# Fitting a nanobody to a carboxypeptidase regulatory-like domain

The target is a carboxypeptidase regulatory-like domain-containing protein from Bacteria candidate phyla.

Target sequence: MTAKWARALAFCIAGLALASTATAEHEVFYRYVVLGYVKDVKGTPLRGVTVEVIREKTGFSYLAETDGEGFYVIVSRLGDESAGERLRVKAESQSTTIVARFDPQNHALERGTRLDFLGKKAVERPTWFASTLKRFLAR

Starting nanobody, numbered sequentially: QVQLVESGGGLVQPGGRLRLSCAASGFTFSLSDMQWYRQSPGTERELVAAIDPLIGMKDYGDSVKGRFTISRDNAKTTVYLEMNSLKPEDTATYYCSAQLGRTQYWGRGTQVTVSS

The two are predicted to dock like this:
């Protein structure tokens, strides 16, 4: 259910909702998606890496493993009141903190960011989130 | 010191072609998103094209899709904009931009004028 579960999530959380049609029936304002790629310093995808998103406020964590492209998708449960909440993201021996930035009054657009790990560096790419998610869902 | 130097602008007839280049230095080019923006007098600066450094995803403004192509050469730390089928509406100052995380850098721009 790795990649397909995340696809179902973006579209209605197939494992939790008896998903019907695409985005019209899912509630995006109860989640925050962190997705991206894990690669070594030479750009080689790292498969089977556990990535963890931890809500600093509660300590709850969410896990995914990277696929053959080094790609991961993590869905965390963050509602409108969580805008601006700090998330710690771990991949192997690396840890970085990001801020869950979104408009809490917008209930239509998917909320999330892209976070890439290249060697020992983590780079957040928020402007690529929507297009990266769309590419993933079209697979 | 970050530098982004655009070149390749000029005057061209409608239907013509131009290739813009942006030579970059002073930052980690291979980790940076690269973008082209444009601005006409009296308008807001608008995104023309973007390319991600990791998987080569490209994004384009609606008005230039199918006519413009962004590319990058990491070995030369250079980003390009191939502009085909140019229209008078494409007349603007074109700016190269680099983004690393939430930090964004700008070049000085190069003028493109499409006129008969």
């Amino acid at each position: 259910m790795t990649a397909k579960w995340a696809r179902a999530l973006a579209f209605c959380i197939a494992g939790l909702a008896l998903a019907s049609t695409a985005t019209a029936e899912h509630e995006v304002f109860y989640r925050y998606v962190v997705l991206g790629y894990v690669k070594d310093v030479k750009g080689t995808p790292l498969r089977g890496v556990t990535v963890e998103v931890i809500r600093e406020k509660t300590g709850f964590s969410y896990l995914a493993e990277t696929d053959g492209e080094g790609f991961y998708v993590i869905v965390s449960r963050l509602g409108d009141e969580s805008a601006g909440e700090r998330l710690r993201v771990k991949a192997e021996s690396q840890s970085t903190t990001i801020v869950a930035r979104f408009d809490p009054q917008n209930h239509a657009l998917e909320r999330g960011t892209r976070l890439d790990f290249l060697g020992k560096k983590a780079v957040e790419r928020p402007t690529w989130f929507a297009s990266t998610l769309k590419r993933f869902l079209a697979r | 010191q970050v530098q982004l130097v655009e070149s390749g602008g000029g005057l061209v007839q409608p239907g013509g072609r131009l290739r813009l280049s942006c030579a970059a230095s002073g930052f980690t080019f291979s980790l940076s998103d690269m973008q082209w923006y444009r601005q006409s007098p009296g308008t807001e600066r608008e995104l023309v094209a973007a390319i991600d450094p990791l998987i080569g995803m490209k994004d384009y403004g609606d008005s230039v899709k199918g006519r413009f192509t962004i590319s990058r050469d990491n070995a030369k730390t250079t980003v390009y904009l191939e502009m085909n089928s140019l229209k008078p509406e494409d007349t603007a100052t074109y700016y190269c931009s680099a983004q690393l995380g939430r930090t964004q850098y700008w070049g000085r721009g190069t003028q493109v004028t499409v006129s008969s």

Every structure and outcome here reflects how a computational model sees the interface, and none comes from an experiment.

## Around the target's W128 and E124

What does K58Y+G101F do to the starting binder? It makes it far inferior by the score. K58 only grazes the target's W128, and G101 the target's V123 and E124, yet with two aromatic rings there the binder cannot be placed reliably. Position 101 may need glycine's small size or flexibility, though either edit could be responsible.

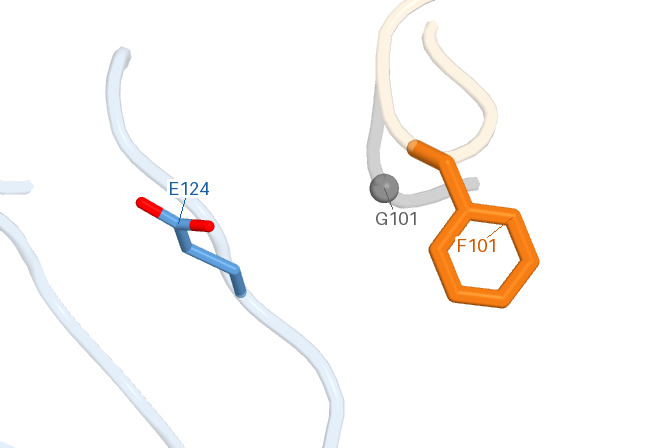
G101F beside the target's E124, with the old side chain gray, the new one orange and target residues blue. Each close-up shows one of several predicted models, with close polar atoms joined by dashes; the text goes by what most predictions agree on, which may be fewer bonds.

How does I55F+Q99P fare? It is far inferior by the score. I55 rests against the target's Y37, and Q99 brushes the target's T127; the variant has no dependable pose. Phenylalanine may crowd its site, or proline may distort CDR3.

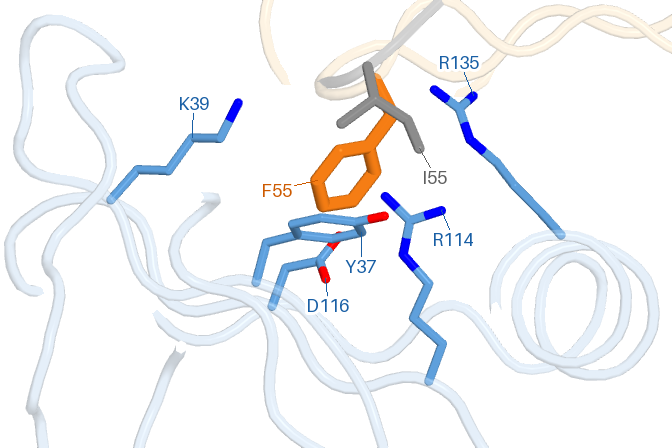
I55F overlaid on the incumbent's pose, near the target's Y37, K39 and R135.

What about D33H+D59S+R102Y, an edit in each loop? The score rates it far inferior. D33 forms a salt bridge with the target's R125 and a hydrogen bond to its W128, against which D59 also lies. R102 pairs with the target's E124 but sits near its like-charged R101. The variant's placement is uncertain, and losing D33's polar contacts is one plausible cause.

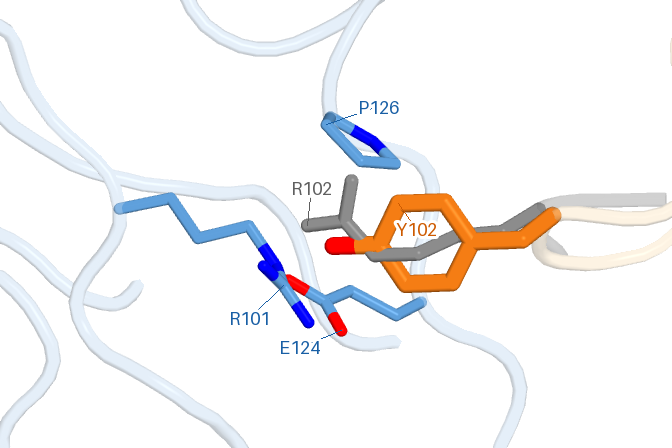
R102Y overlaid on the incumbent's pose, with the target's R101, E124 and P126.

Where does D52Y+D59S+G101R land? It is far inferior by the score, so the start remains the incumbent. D52 forms a salt bridge with the target's R114 and, like D59, leans on the target's W128. No convincing pose emerges. Removing two acids and adding a base probably suits this arginine-rich surface poorly.

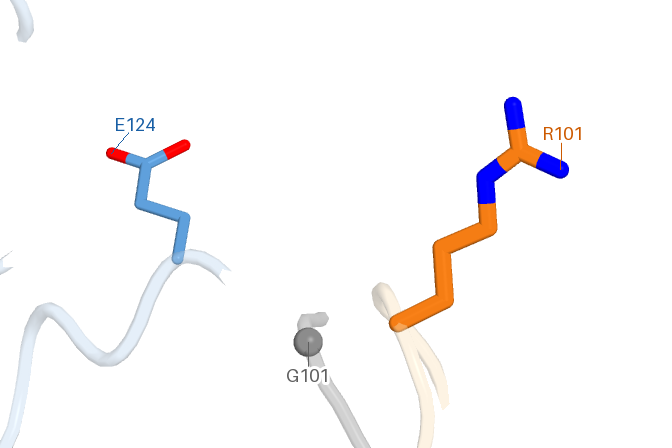
G101R overlaid on the incumbent's pose, beside the target's E124.

## The target's strands and the patch by its R101

What comes of S32A+L54I? It is superior by the score and becomes the incumbent. Position 32 skims the target's R125 before and after. L54 lies on the target's K39, D116 and L118, whereas I54 trades L118 for Y37 and adds a backbone hydrogen bond to K39. The binder's I55 also reaches the target's R135. Branching close to the backbone may help seat CDR2, although the two edits are not tested apart.

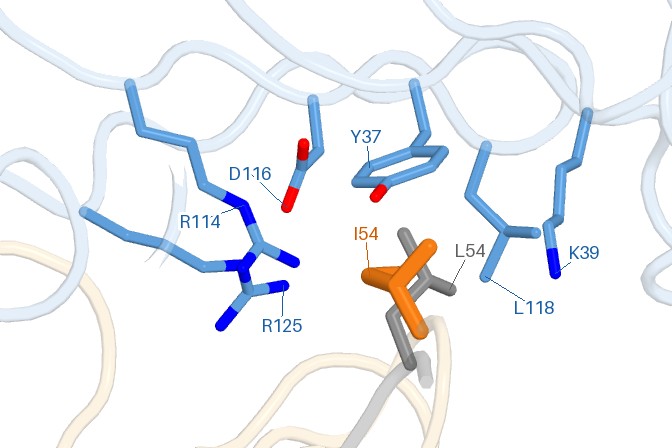
L54I among the target's Y37, K39, D116 and L118.

How does P53A+Q99L+R102Y compare with that design? The score finds it superior, and all three edits carry forward. In the incumbent, R102 presses against the target's positive R101. Y102 instead packs against the target's R101, E124 and P126, hydrogen bonding to the first two. A53 loosens proline's contact with the target's R125, and L99 only grazes the target's T127. Meanwhile the binder's D33 gains packing against the target's R125 and W128, and I54 also meets R125.

Replacing charge repulsion with a neutral, hydrogen-bonding ring is a likely contributor, though not an isolated one. R102Y also appeared with D33H+D59S, so a losing combination need not condemn each member.

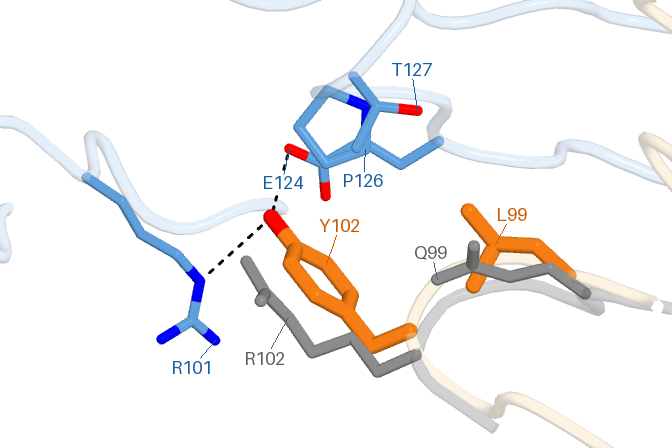
R102Y and Q99L with the target's R101, E124, P126 and T127.

What happens with I51L+D52Y+Y102L? The result is far inferior by the score. I51 hardly meets the target, but the other edits remove the acid paired with the target's R114 and the tyrosine bonded to its R101 and E124. Either loss could explain why no reliable pose remains.

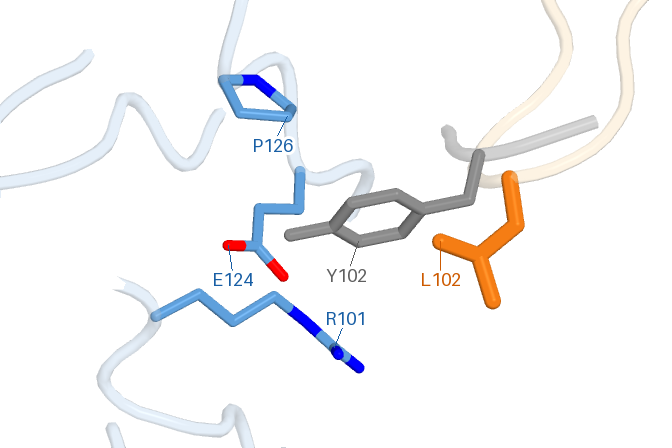
Y102L overlaid on the incumbent's pose, near the target's R101, E124 and P126.

And L31S+I55L+G101P? By the score, it is inferior by a wide margin. L31 covers the target's L118, K121 and V123, with a backbone hydrogen bond to R125; I55 meets the target's Y37, and G101 makes only glancing contact. The variant's pose is unresolved. Serine may leave a nonpolar patch uncovered, and proline may constrain CDR3.

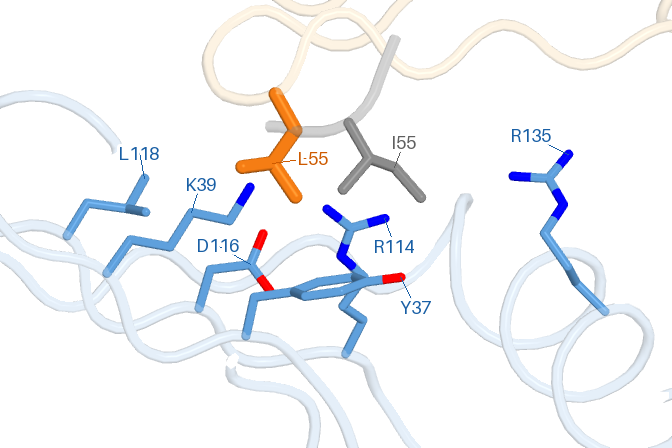
I55L near the target's Y37, K39 and R135.

What does T28D+I54V bring? It is superior by the score and takes over as the incumbent. Position 28 has no lasting target contact in either form. V54 keeps the target's Y37, K39 and D116 and the backbone hydrogen bond, while exchanging R125 for L118. The smaller branched residue may fit better, but the contacts cannot exclude a contribution from D28's charge.

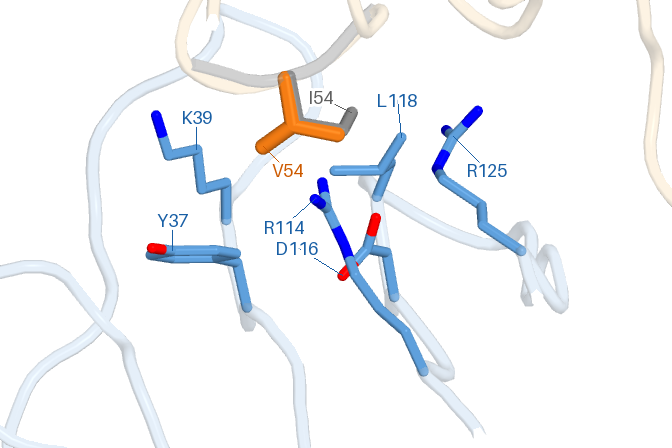
I54V with the target's Y37, K39, D116, L118 and R125.

## The face around the target's Y37 and L118

How is D52E+I55W received? It proves far inferior by the score. E52 retains the salt bridge to the target's R114 and the contact with W128. W55 stays on the target's Y37, adds a hydrogen bond to it, and touches E69 instead of R135. These contacts do not explain so large a drop, though the bigger side chains might strain CDR2.

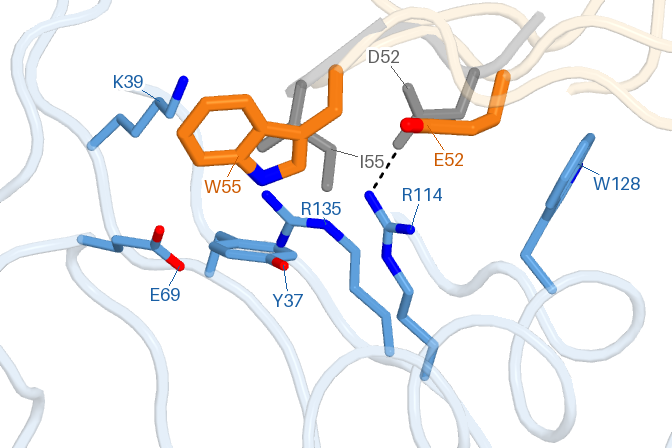
I55W and D52E with the target's Y37, E69, R114, W128 and R135.

What follows from L31M+I55L? The pair is inferior by the score. M31 reproduces leucine's contacts, while L55 keeps the target's Y37 but loses R135. Elsewhere, V54 loses its backbone hydrogen bond to the target's K39, and M57 leaves the target's T132. A new salt bridge from D28 to the target's K121 apparently fails to offset a looser CDR2.

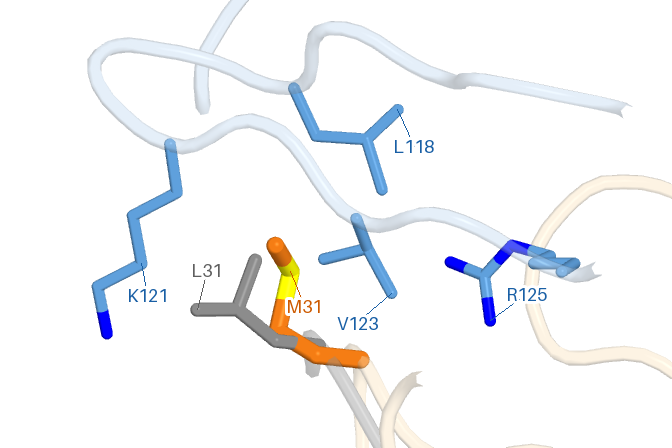
L31M against the target's L118, K121, V123 and R125.

## The binder's CDR2 and CDR3 together

What if V54L+Y102R restores two starting residues? The score judges this far inferior. L54 touches the same target residues as valine but lacks the backbone hydrogen bond. R102 forms a salt bridge with the target's E124, yet again sits beside the target's R101. The binder's L31 also slips off the target's L118 and V123, and D33 stops packing against the target's W128. The pattern fits the earlier inferences about both positions without separating them.

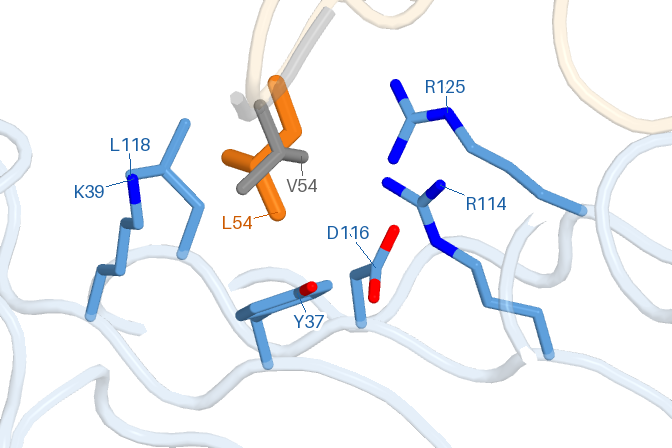
V54L among the target's Y37, K39, D116 and L118.

Where does V54I+G101Y stand? It is far inferior by the score. I54 keeps the backbone hydrogen bond and swaps the target's L118 for R125. Y101 settles on the target's V123, which glycine only brushed, while L31 loses that same partner and Y102 loses the target's R101. Since I54 served in earlier incumbents, crowding by the new ring seems the likelier cause.

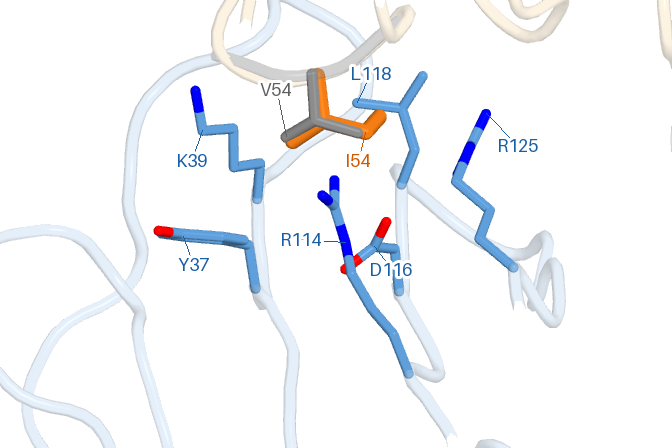
V54I with the target's Y37, K39, D116, L118 and R125.

How about A50W+V54Q+Y102I? This step is far inferior by the score. A50 sits against the target's W128, V54 on its strands and Y102 by its R101, but the variant cannot be positioned with confidence. Bulk at 50, polarity at 54 or the lost ring at 102 could each be at fault.

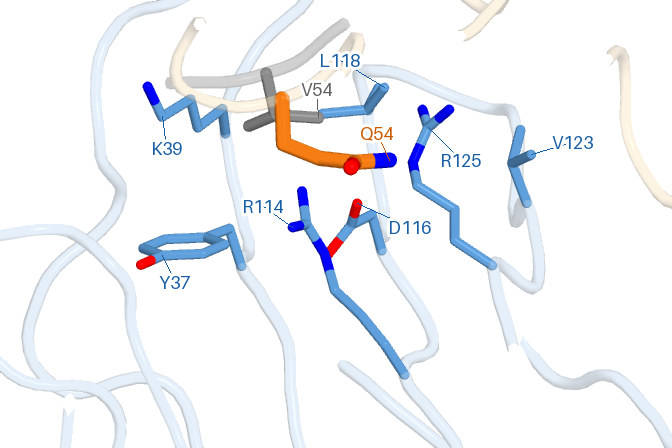
V54Q overlaid on the incumbent's pose, near the target's Y37, K39, D116 and L118.

What is the effect of D52P+Y102W? The variant is far inferior by the score, and the incumbent stays. Proline cannot replace D52's salt bridge to the target's R114, and tryptophan may not reproduce tyrosine's bonds to the target's R101 and E124. Without a trustworthy pose, these explanations remain inferences.

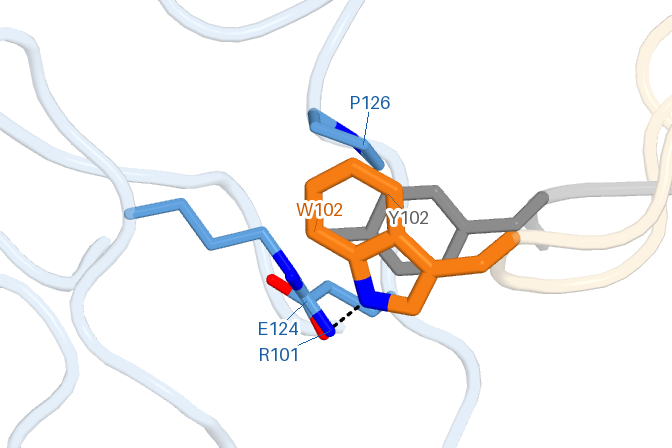
Y102W beside the target's R101, E124 and P126.

## The whole interface

The best design carries T28D+S32A+P53A+L54V+Q99L+R102Y. It is far superior to the start by the score, and its interface is confidently predicted.

Final sequence: QVQLVESGGGLVQPGGRLRLSCAASGFDFSLADMQWYRQSPGTERELVAAIDAVIGMKDYGDSVKGRFTISRDNAKTTVYLEMNSLKPEDTATYYCSALLGYTQYWGRGTQVTVSS

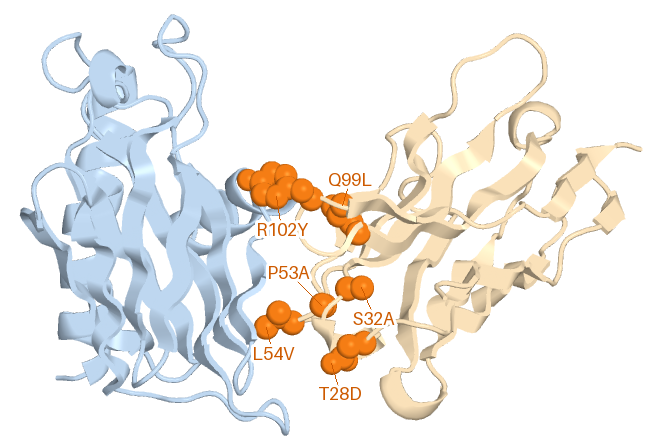
The final complex, with the target pale blue, the binder pale orange and side chains that differ from the start as orange spheres.

What, then, does this target want? The predictions favor aspartates at binder positions 33 and 52, facing the target's R125 and R114, with the binder's A50, M57 and D59 joining them around the target's W128. They favor leucine at 31 over the target's L118, K121 and V123, and isoleucine at 55 against its Y37 and R135. At 54 they prefer a compact, beta-branched residue such as valine, its backbone bonded to the target's K39. At 102 they prefer tyrosine, which engages both the target's R101 and E124.

Designs fare poorly in the predictions when they replace those aspartates, enlarge 50 or 55, replace G101 or return a positive charge to 102. Because every step combines edits, each of these preferences is inferred from combinations.